# Side-chain changes in a nanobody directed at bacterial arsenate reductase

The surface of bacterial arsenate reductase covered by this nanobody is mostly helical, with short loops alongside, and it mixes leucines with glutamates, lysines and serines. Every statement about binding here comes from a prediction, and the structures are likewise computed rather than measured.

Target sequence: MDYKAVHIVEETPSQEVILNWLETSGFELKQFFNTSGIKYRELGLKDKVGSLSNQEAAELLASDGMLLKRPILVENGTVKQIGYRKPYEELGLK

Starting nanobody: DVQLVESGGGLVQPGGSLRLSCAASESKVSDYLMAWYRQGPGEQRELVAVIFSSGILIYADSVKGRFTISRDNAKNMVYLLMSNLRPEDTAVYYCNRNADIPWGQGTQVTVSS

Modelled complex:
Amino acid sequence: MDYKAVHIVEETPSQEVILNWLETSGFELKQFFNTSGIKYRELGLKDKVGSLSNQEAAELLASDGMLLKRPILVENGTVKQIGYRKPYEELGLK
Amino acid sequence: DVQLVESGGGLVQPGGSLRLSCAASESKVSDYLMAWYRQGPGEQRELVAVIFSSGILIYADSVKGRFTISRDNAKNMVYLLMSNLRPEDTAVYYCNRNADIPWGQGTQVTVSS
């Protein structure tokens, strides 16, 4: 088992990485946004996020890392968990 | 070599207006999210206004109704029209493309009472 294939995202990902996550990971677009965050509120995104395409969401999330919901757990390039849901030891993180 | 050059800053009295310009080379501003950011003294850089490649606009609440972002695709320019300026708007203003290009020098806006 390769623990290094599973990691917590530490830096703001590129637009391309985020777009791939939106298209491949099965999570809804809004789940990637830190909807309780002050930056989300300050930009009025509650009224906008539902109308964004995956491309637009990727562009916005890459432009300001404080908008991205964290932590993000990635396994082999695919998002496994957004936010703290399951203890990380159940997901194989050491 | 810098691909985005900010200009148009200056010293202005409260209530005044300025138009900032962002000259882009090597890439079309219409192909990307373009944004204005600002950084006040001792503060973190913050997102102020966004224009998506689609043309959709987003503004921070602190500037909504006072600032207007726009672009001129023929001139490959992005603008920030700032009106009713307040001392709290004092900052260095930067433009960027998805925050994936090295930051330029920015343009200083000073609103002095």

Residues are numbered sequentially along each chain, without an antibody numbering scheme. In the starting model, all three of the binder's variable loops (CDR1, CDR2 and CDR3) meet the target, as does part of its framework. Each round makes one change to the best design so far and is judged against it.

## Round 1: L33→I

On the computed evidence, L33→I is a large loss for binding. The binder's L33, in CDR1, rests against target E59 and L60, whereas the isoleucine variant cannot be placed reliably on the target. The two side chains are equal in size and similarly hydrophobic, so shape is the likely cause: isoleucine branches next to the backbone and may fit poorly. Leucine stays.

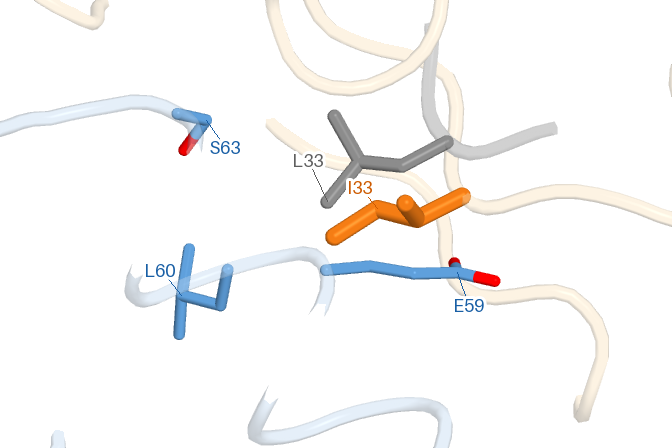
L33→I beside target E59, L60 and S63, with the old side chain in gray, the new one in orange and target residues in blue. Dashes in these pictures mark polar contacts in a single prediction; the text counts only contacts that most of the models share.

## Round 2: S54→G

The binder is modified by S54→G, and its predicted affinity falls. This CDR2 serine hydrogen-bonds to target E56, while glycine keeps no lasting contact. Binder F52 and S53 pick up contacts with target E59, but the backbone bond from binder L57 to target K48 disappears. Losing a side chain against E56, or loosening the loop, could account for the decline, and serine is retained.

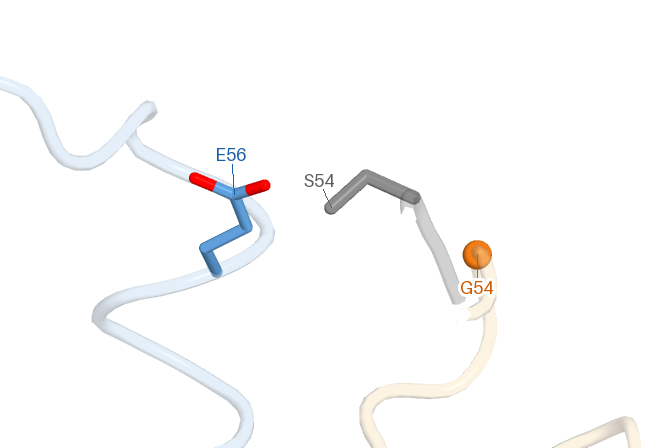
S54→G next to target E56.

## Round 3: I58→G

In models of the complex, the I58→G variant binds far less favorably than the best design so far. The binder's I58, in CDR2, lies against target L43 and L45. Glycine has no side chain to cover these leucines, and the variant has no dependable binding orientation. This suggests that the hydrophobic contact helps anchor the binder, which keeps its isoleucine.

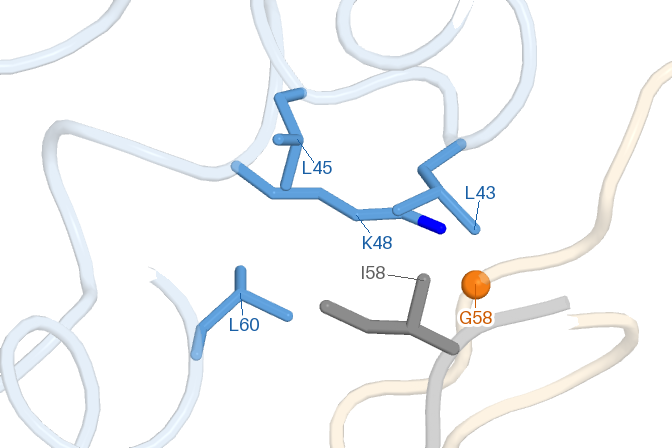
I58→G among target L43, L45, K48 and L60.

## Round 4: S53→K

The prediction for S53→K shows essentially no effect on binding. Neither serine nor lysine at this CDR2 position holds a persistent contact with the target. A positive charge might seem suited to nearby target E59, but no stable pairing forms, and the change is not adopted.

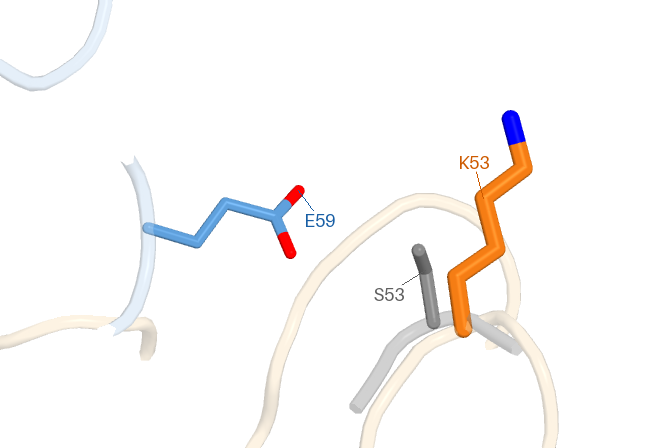
S53→K near target E59.

## Round 5: I56→K

The model estimates that I56→K boosts binding. The original CDR2 isoleucine only grazes target E56. Lysine lies along that glutamate, forms a salt bridge with it, and hydrogen-bonds to both the side chain and backbone of target S51. Elsewhere, binder L33 reaches target S63, and the backbones of binder R45 and S53 bond to target K39 and E59 respectively, while binder L57 loses its bond to target K48.

A flexible, charged residue plausibly suits this polar spot better than a branched hydrophobic one, although this round cannot separate adding lysine from removing isoleucine. The variant becomes the best design so far.

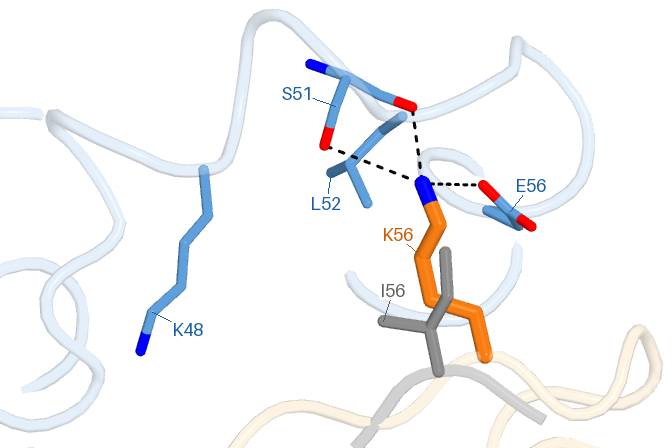
I56→K with target K48, S51, L52 and E56.

## Round 6: F52→H

Consider F52→H, which is predicted to hurt binding severely. The binder's F52, in CDR2, sits against target L52, E56 and L60. Histidine keeps the E56 contact and adds a hydrogen bond to target E59, but leaves both leucines, and binder R45 loses its bond to target K39. The smaller, polar ring apparently cannot replace the hydrophobic packing, so phenylalanine remains.

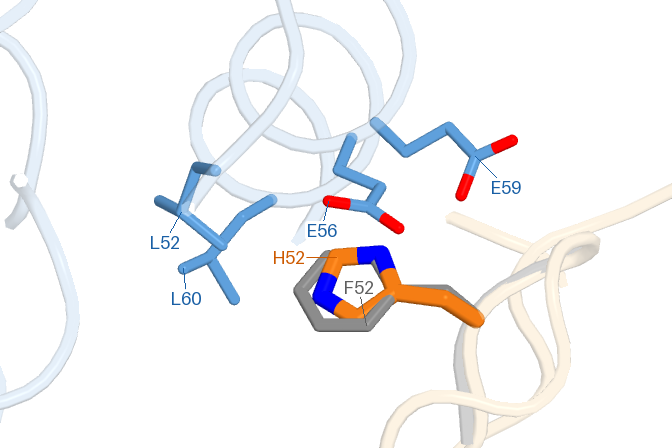
F52→H amid target L52, E56, E59 and L60.

## Round 7: S54→H

As modelled, S54→H is a non-event for binding. Histidine both touches and hydrogen-bonds to target E56, as serine now does. Other contacts shift: binder Y37 gains target D64 and binder A99 gains target T12 and A62, while binder L33, F52 and K56 each give up an interaction. These shifts may offset one another, and the change is not carried forward.

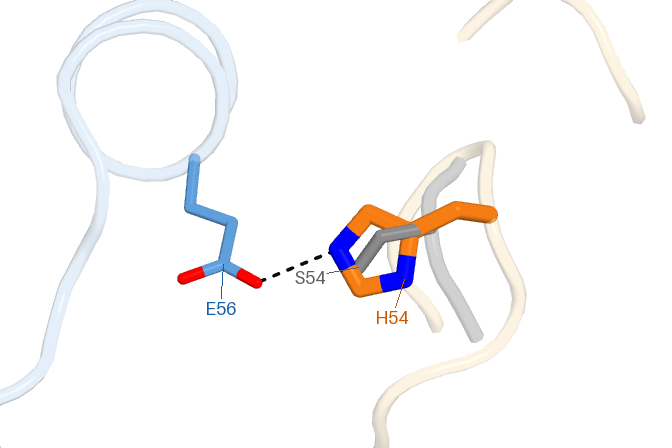
S54→H beside target E56.

## Round 8: F52→R

With F52→R, the binder's predicted affinity falls sharply. The phenyl ring that covered target L52, E56 and L60 gives way to a flexible, charged chain, and no trustworthy arrangement of the complex emerges. Despite the neighboring glutamates, placing a charge against two leucines is probably costly. The change is discarded.

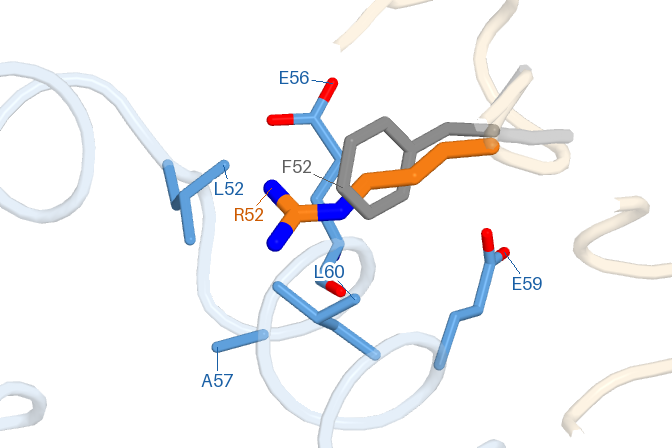
F52→R laid onto the earlier design's pose, with target L52, E56, A57, E59 and L60.

## Round 9: V50→F

In the computed complex, the V50→F variant binds less favorably than the best design so far. Valine at this CDR2 position just brushes target L60, and phenylalanine makes fuller contact. However, binder L33 parts from target S63, binder R45 loses its bond to target K39, and binder E46 moves away from the like-charged target E42. The ring may gain its local contact by displacing the surrounding interface, and valine is kept.

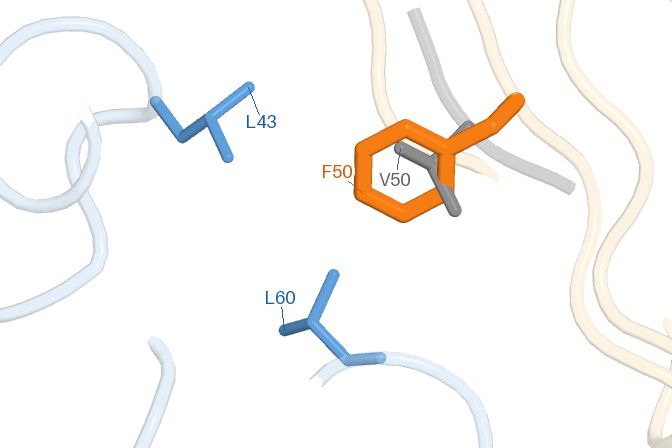
V50→F near target L43 and L60.

## Round 10: S54→D

The predicted effect of S54→D on binding is neutral. Aspartate still rests against target E56, but replaces serine's hydrogen bond with a close approach of two negative charges. That this is tolerated suggests the hydrogen bond is dispensable. Since serine, histidine and aspartate all serve where glycine does not, simply having a side chain may matter most. Serine stays.

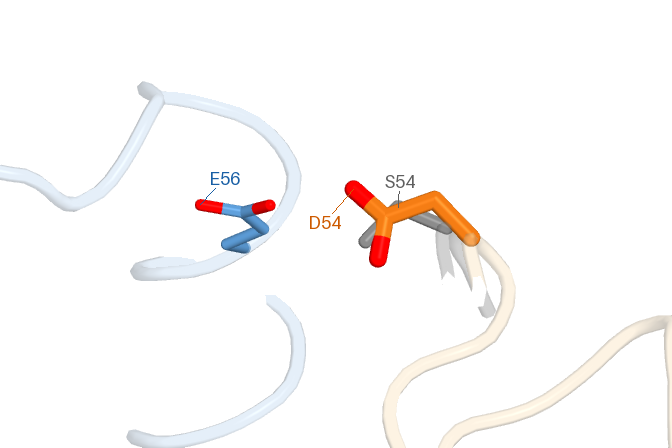
S54→D alongside target E56.

## Round 11: L33→N

The model estimates that L33→N leaves binding about unchanged. Leucine now contacts target E59, L60 and S63. Asparagine keeps E59, gives up L60 and hydrogen-bonds to S63, while binder I58 slips off target L43. Like leucine, asparagine branches one carbon farther out than isoleucine does, which supports the inference that shape outweighs hydrophobicity here. The design retains leucine.

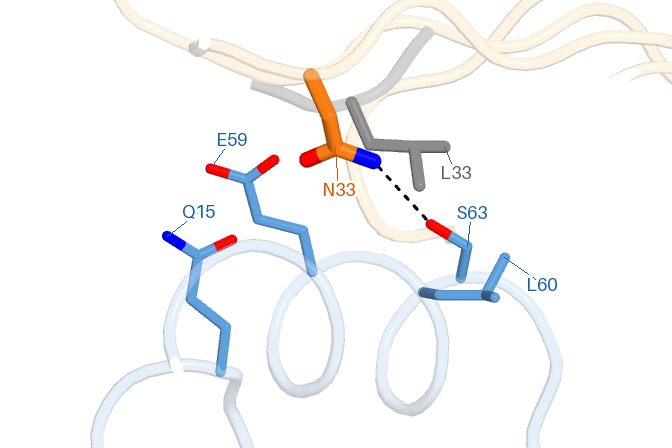
L33→N with target Q15, E59, L60 and S63.

## Round 12: F52→Y

Take F52→Y, which is expected to hurt binding greatly. Tyrosine adds only a hydroxyl to the ring that lies on target L52, E56 and L60, yet the variant's position on the target becomes uncertain. There may be no room for that group, or no partner to satisfy it once buried. Phenylalanine is retained.

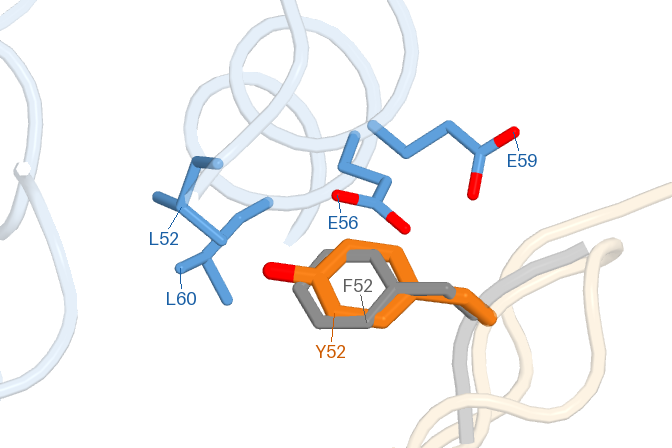
F52→Y among target L52, E56, E59 and L60.

## Round 13: A99→R

Judged by the prediction, A99→R makes little difference to binding. This CDR3 alanine has only glancing contact with target A62 and S63. Arginine reaches across to lie on target T12 and hydrogen-bonds to the backbones of T12 and A62. Those bonds may only repay the cost of ordering a long side chain and stripping away its water. Alanine stays.

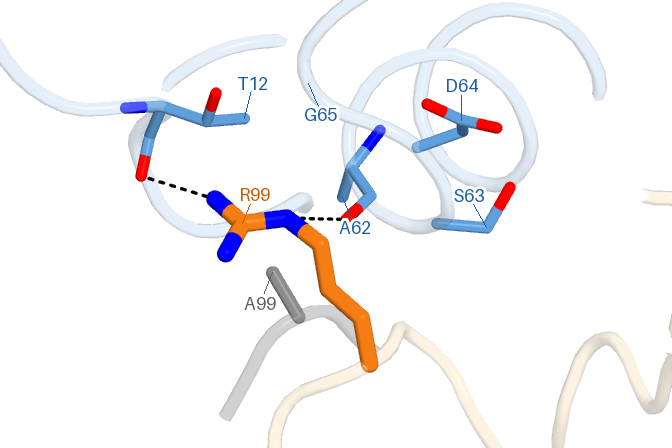
A99→R near target T12, A62, S63, D64 and G65.

## Round 14: I58→E

When the binder carries I58→E, its computed affinity drops steeply. In the best design so far, isoleucine contacts target L43 and K48. Glutamate stays against K48 and forms a salt bridge with it, but leaves L43. Binder A99 gains a backbone bond to target S63, and binder K56 no longer lies against target E56. As with glycine, lost hydrophobic cover is the likely cause, and the change is rejected.

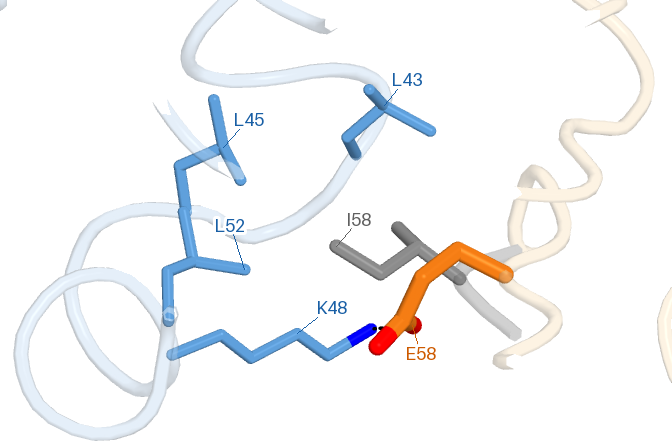
I58→E beside target L43, L45, K48 and L52.

## Round 15: A99→S

In the modelled complex, the A99→S variant binds about as favorably as the best design so far. Where alanine skims the surface, serine hydrogen-bonds to the backbone of target A62 through both its own backbone and its hydroxyl. Binder L33 meanwhile loses target S63. Extra polar contacts at this position again bring no evident benefit, and serine is not adopted.

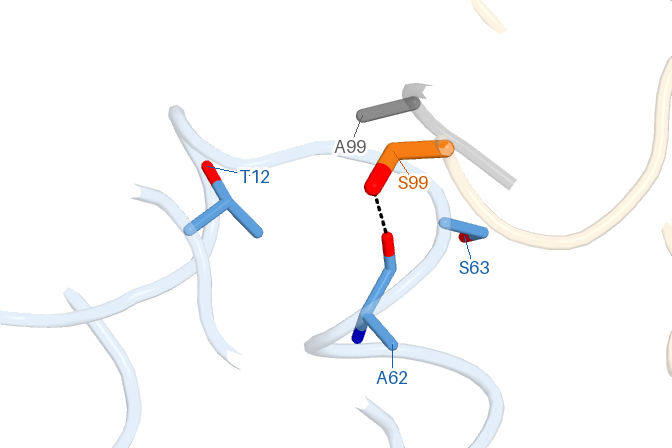
A99→S with target T12, A62 and S63.

## Round 16: S53→W

The prediction for S53→W gives its effect on binding as unfavorable. Serine now bonds to target E59 through both backbone and side chain, whereas tryptophan makes only faint contact with target Q55, E56 and E59. Binder L33, R45 and I58 also lose contacts with target S63, K39 and K48 respectively. Given that lysine is tolerated, the rigid bulk of the ring may be what unsettles the interface. Serine remains.

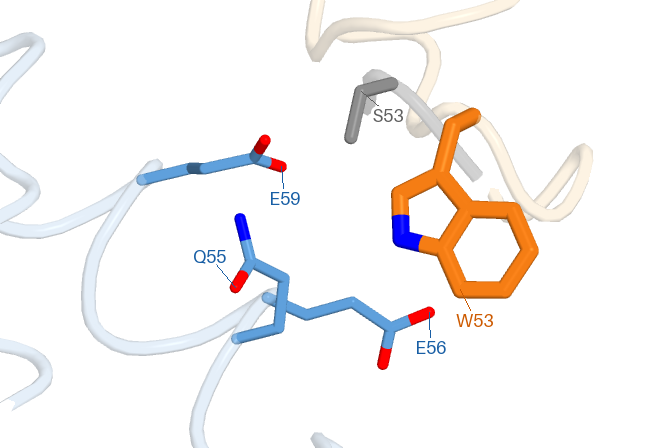
S53→W next to target Q55, E56 and E59.

## Round 17: K56→G

By the model's estimate, K56→G does not appreciably change binding. Glycine gives up lysine's hydrogen bonds to target S51 and its salt bridge with target E56, scarcely reaching the glutamate at all. The gain in round 5 may therefore owe more to removing isoleucine than to any bond that lysine forms. With no improvement from glycine, lysine is kept.

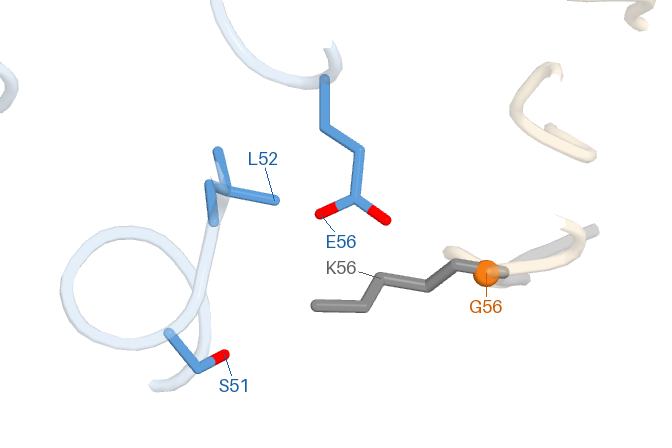
K56→G near target S51, L52 and E56.

## Round 18: S53→R

Turn to S53→R, which is predicted to leave binding much as it is. Arginine preserves the backbone hydrogen bond to target E59 and lies against that residue in place of serine's side-chain bond. Like lysine, it is probably flexible enough to be accommodated, but its charge brings no evident reward. The change is not kept.

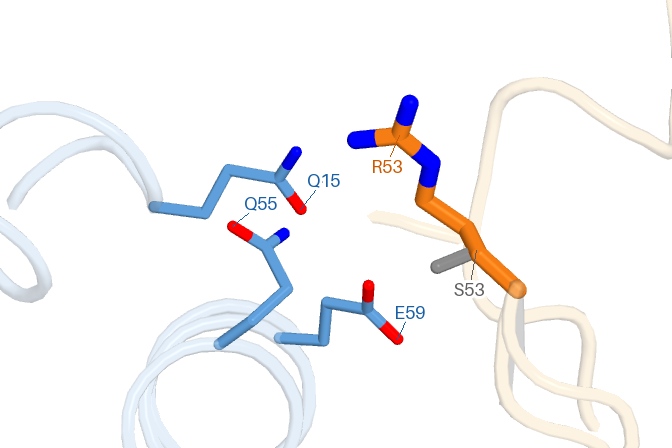
S53→R with target Q15, Q55 and E59.

## Round 19: N98→K

On the computed evidence, N98→K is a large gain for binding. This CDR3 asparagine lightly touches target Q15, A62 and S63, and lysine is just as marginal against A62 and S63. Next to it, binder A99 gains a backbone-to-backbone hydrogen bond with target S63 and settles against target D64. Binder K56 gains contact with target L52 but loses its salt bridge to target E56 and its bond to the backbone of target S51.

The new lysine's own contacts do not explain the result. It may reposition CDR3, or complement the acidic surface from a distance. The change is carried forward.

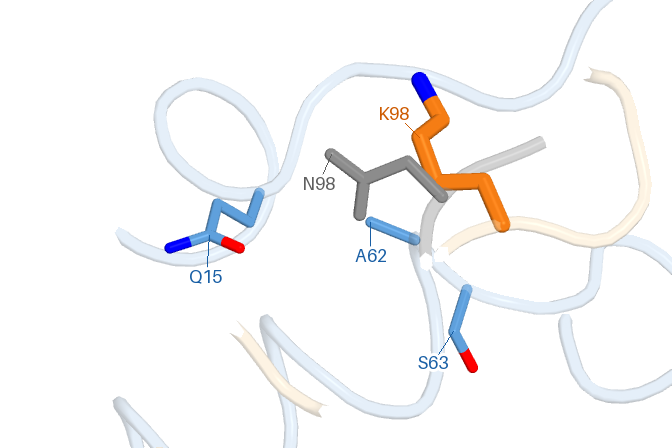
N98→K beside target Q15, A62 and S63.

## The design with I56→K and N98→K

The best design overall carries I56→K and N98→K. It is predicted to bind far better than the starting nanobody, and its interface is modelled with confidence.

Final sequence: DVQLVESGGGLVQPGGSLRLSCAASESKVSDYLMAWYRQGPGEQRELVAVIFSSGKLIYADSVKGRFTISRDNAKNMVYLLMSNLRPEDTAVYYCNRKADIPWGQGTQVTVSS

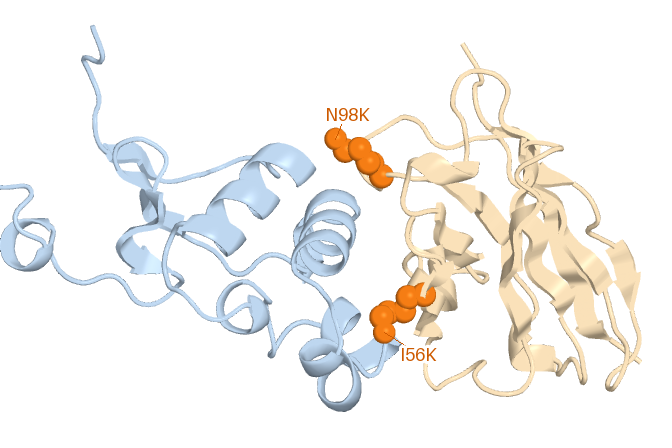
The whole final complex, with the target in pale blue, the binder in pale orange and the side chains from I56→K and N98→K as orange spheres.

## What the predictions favor on this surface

Above all, the predictions favor hydrophobic cover for the target's leucines. Binder F52, against target L52 and L60, needs its plain aromatic ring: histidine, arginine and even tyrosine fare far worse. Binder I58, against target L43, L45 and K48, appears to need nonpolar bulk, for which a salt bridge is no substitute.

Around these anchors, shape seems to matter most. In the binder, position 33 accepts leucine or asparagine but not isoleucine, and position 50 prefers valine to phenylalanine. Position 53 accepts serine or a flexible basic residue, but not tryptophan. Position 54 tolerates several polar side chains, but not glycine.

The predicted gains come from lysines at two binder positions that initially contribute little contact. At 56, glycine does about as well, so avoiding isoleucine may be what counts. At 98, lysine is strongly favored over asparagine, probably indirectly, whereas added side-chain hydrogen bonds at 99 bring no clear benefit. The favored binder thus keeps F52 and I58, carries K98, avoids bulky rings at 50 and 53, and does not trade its hydrophobic anchors for polar bonds.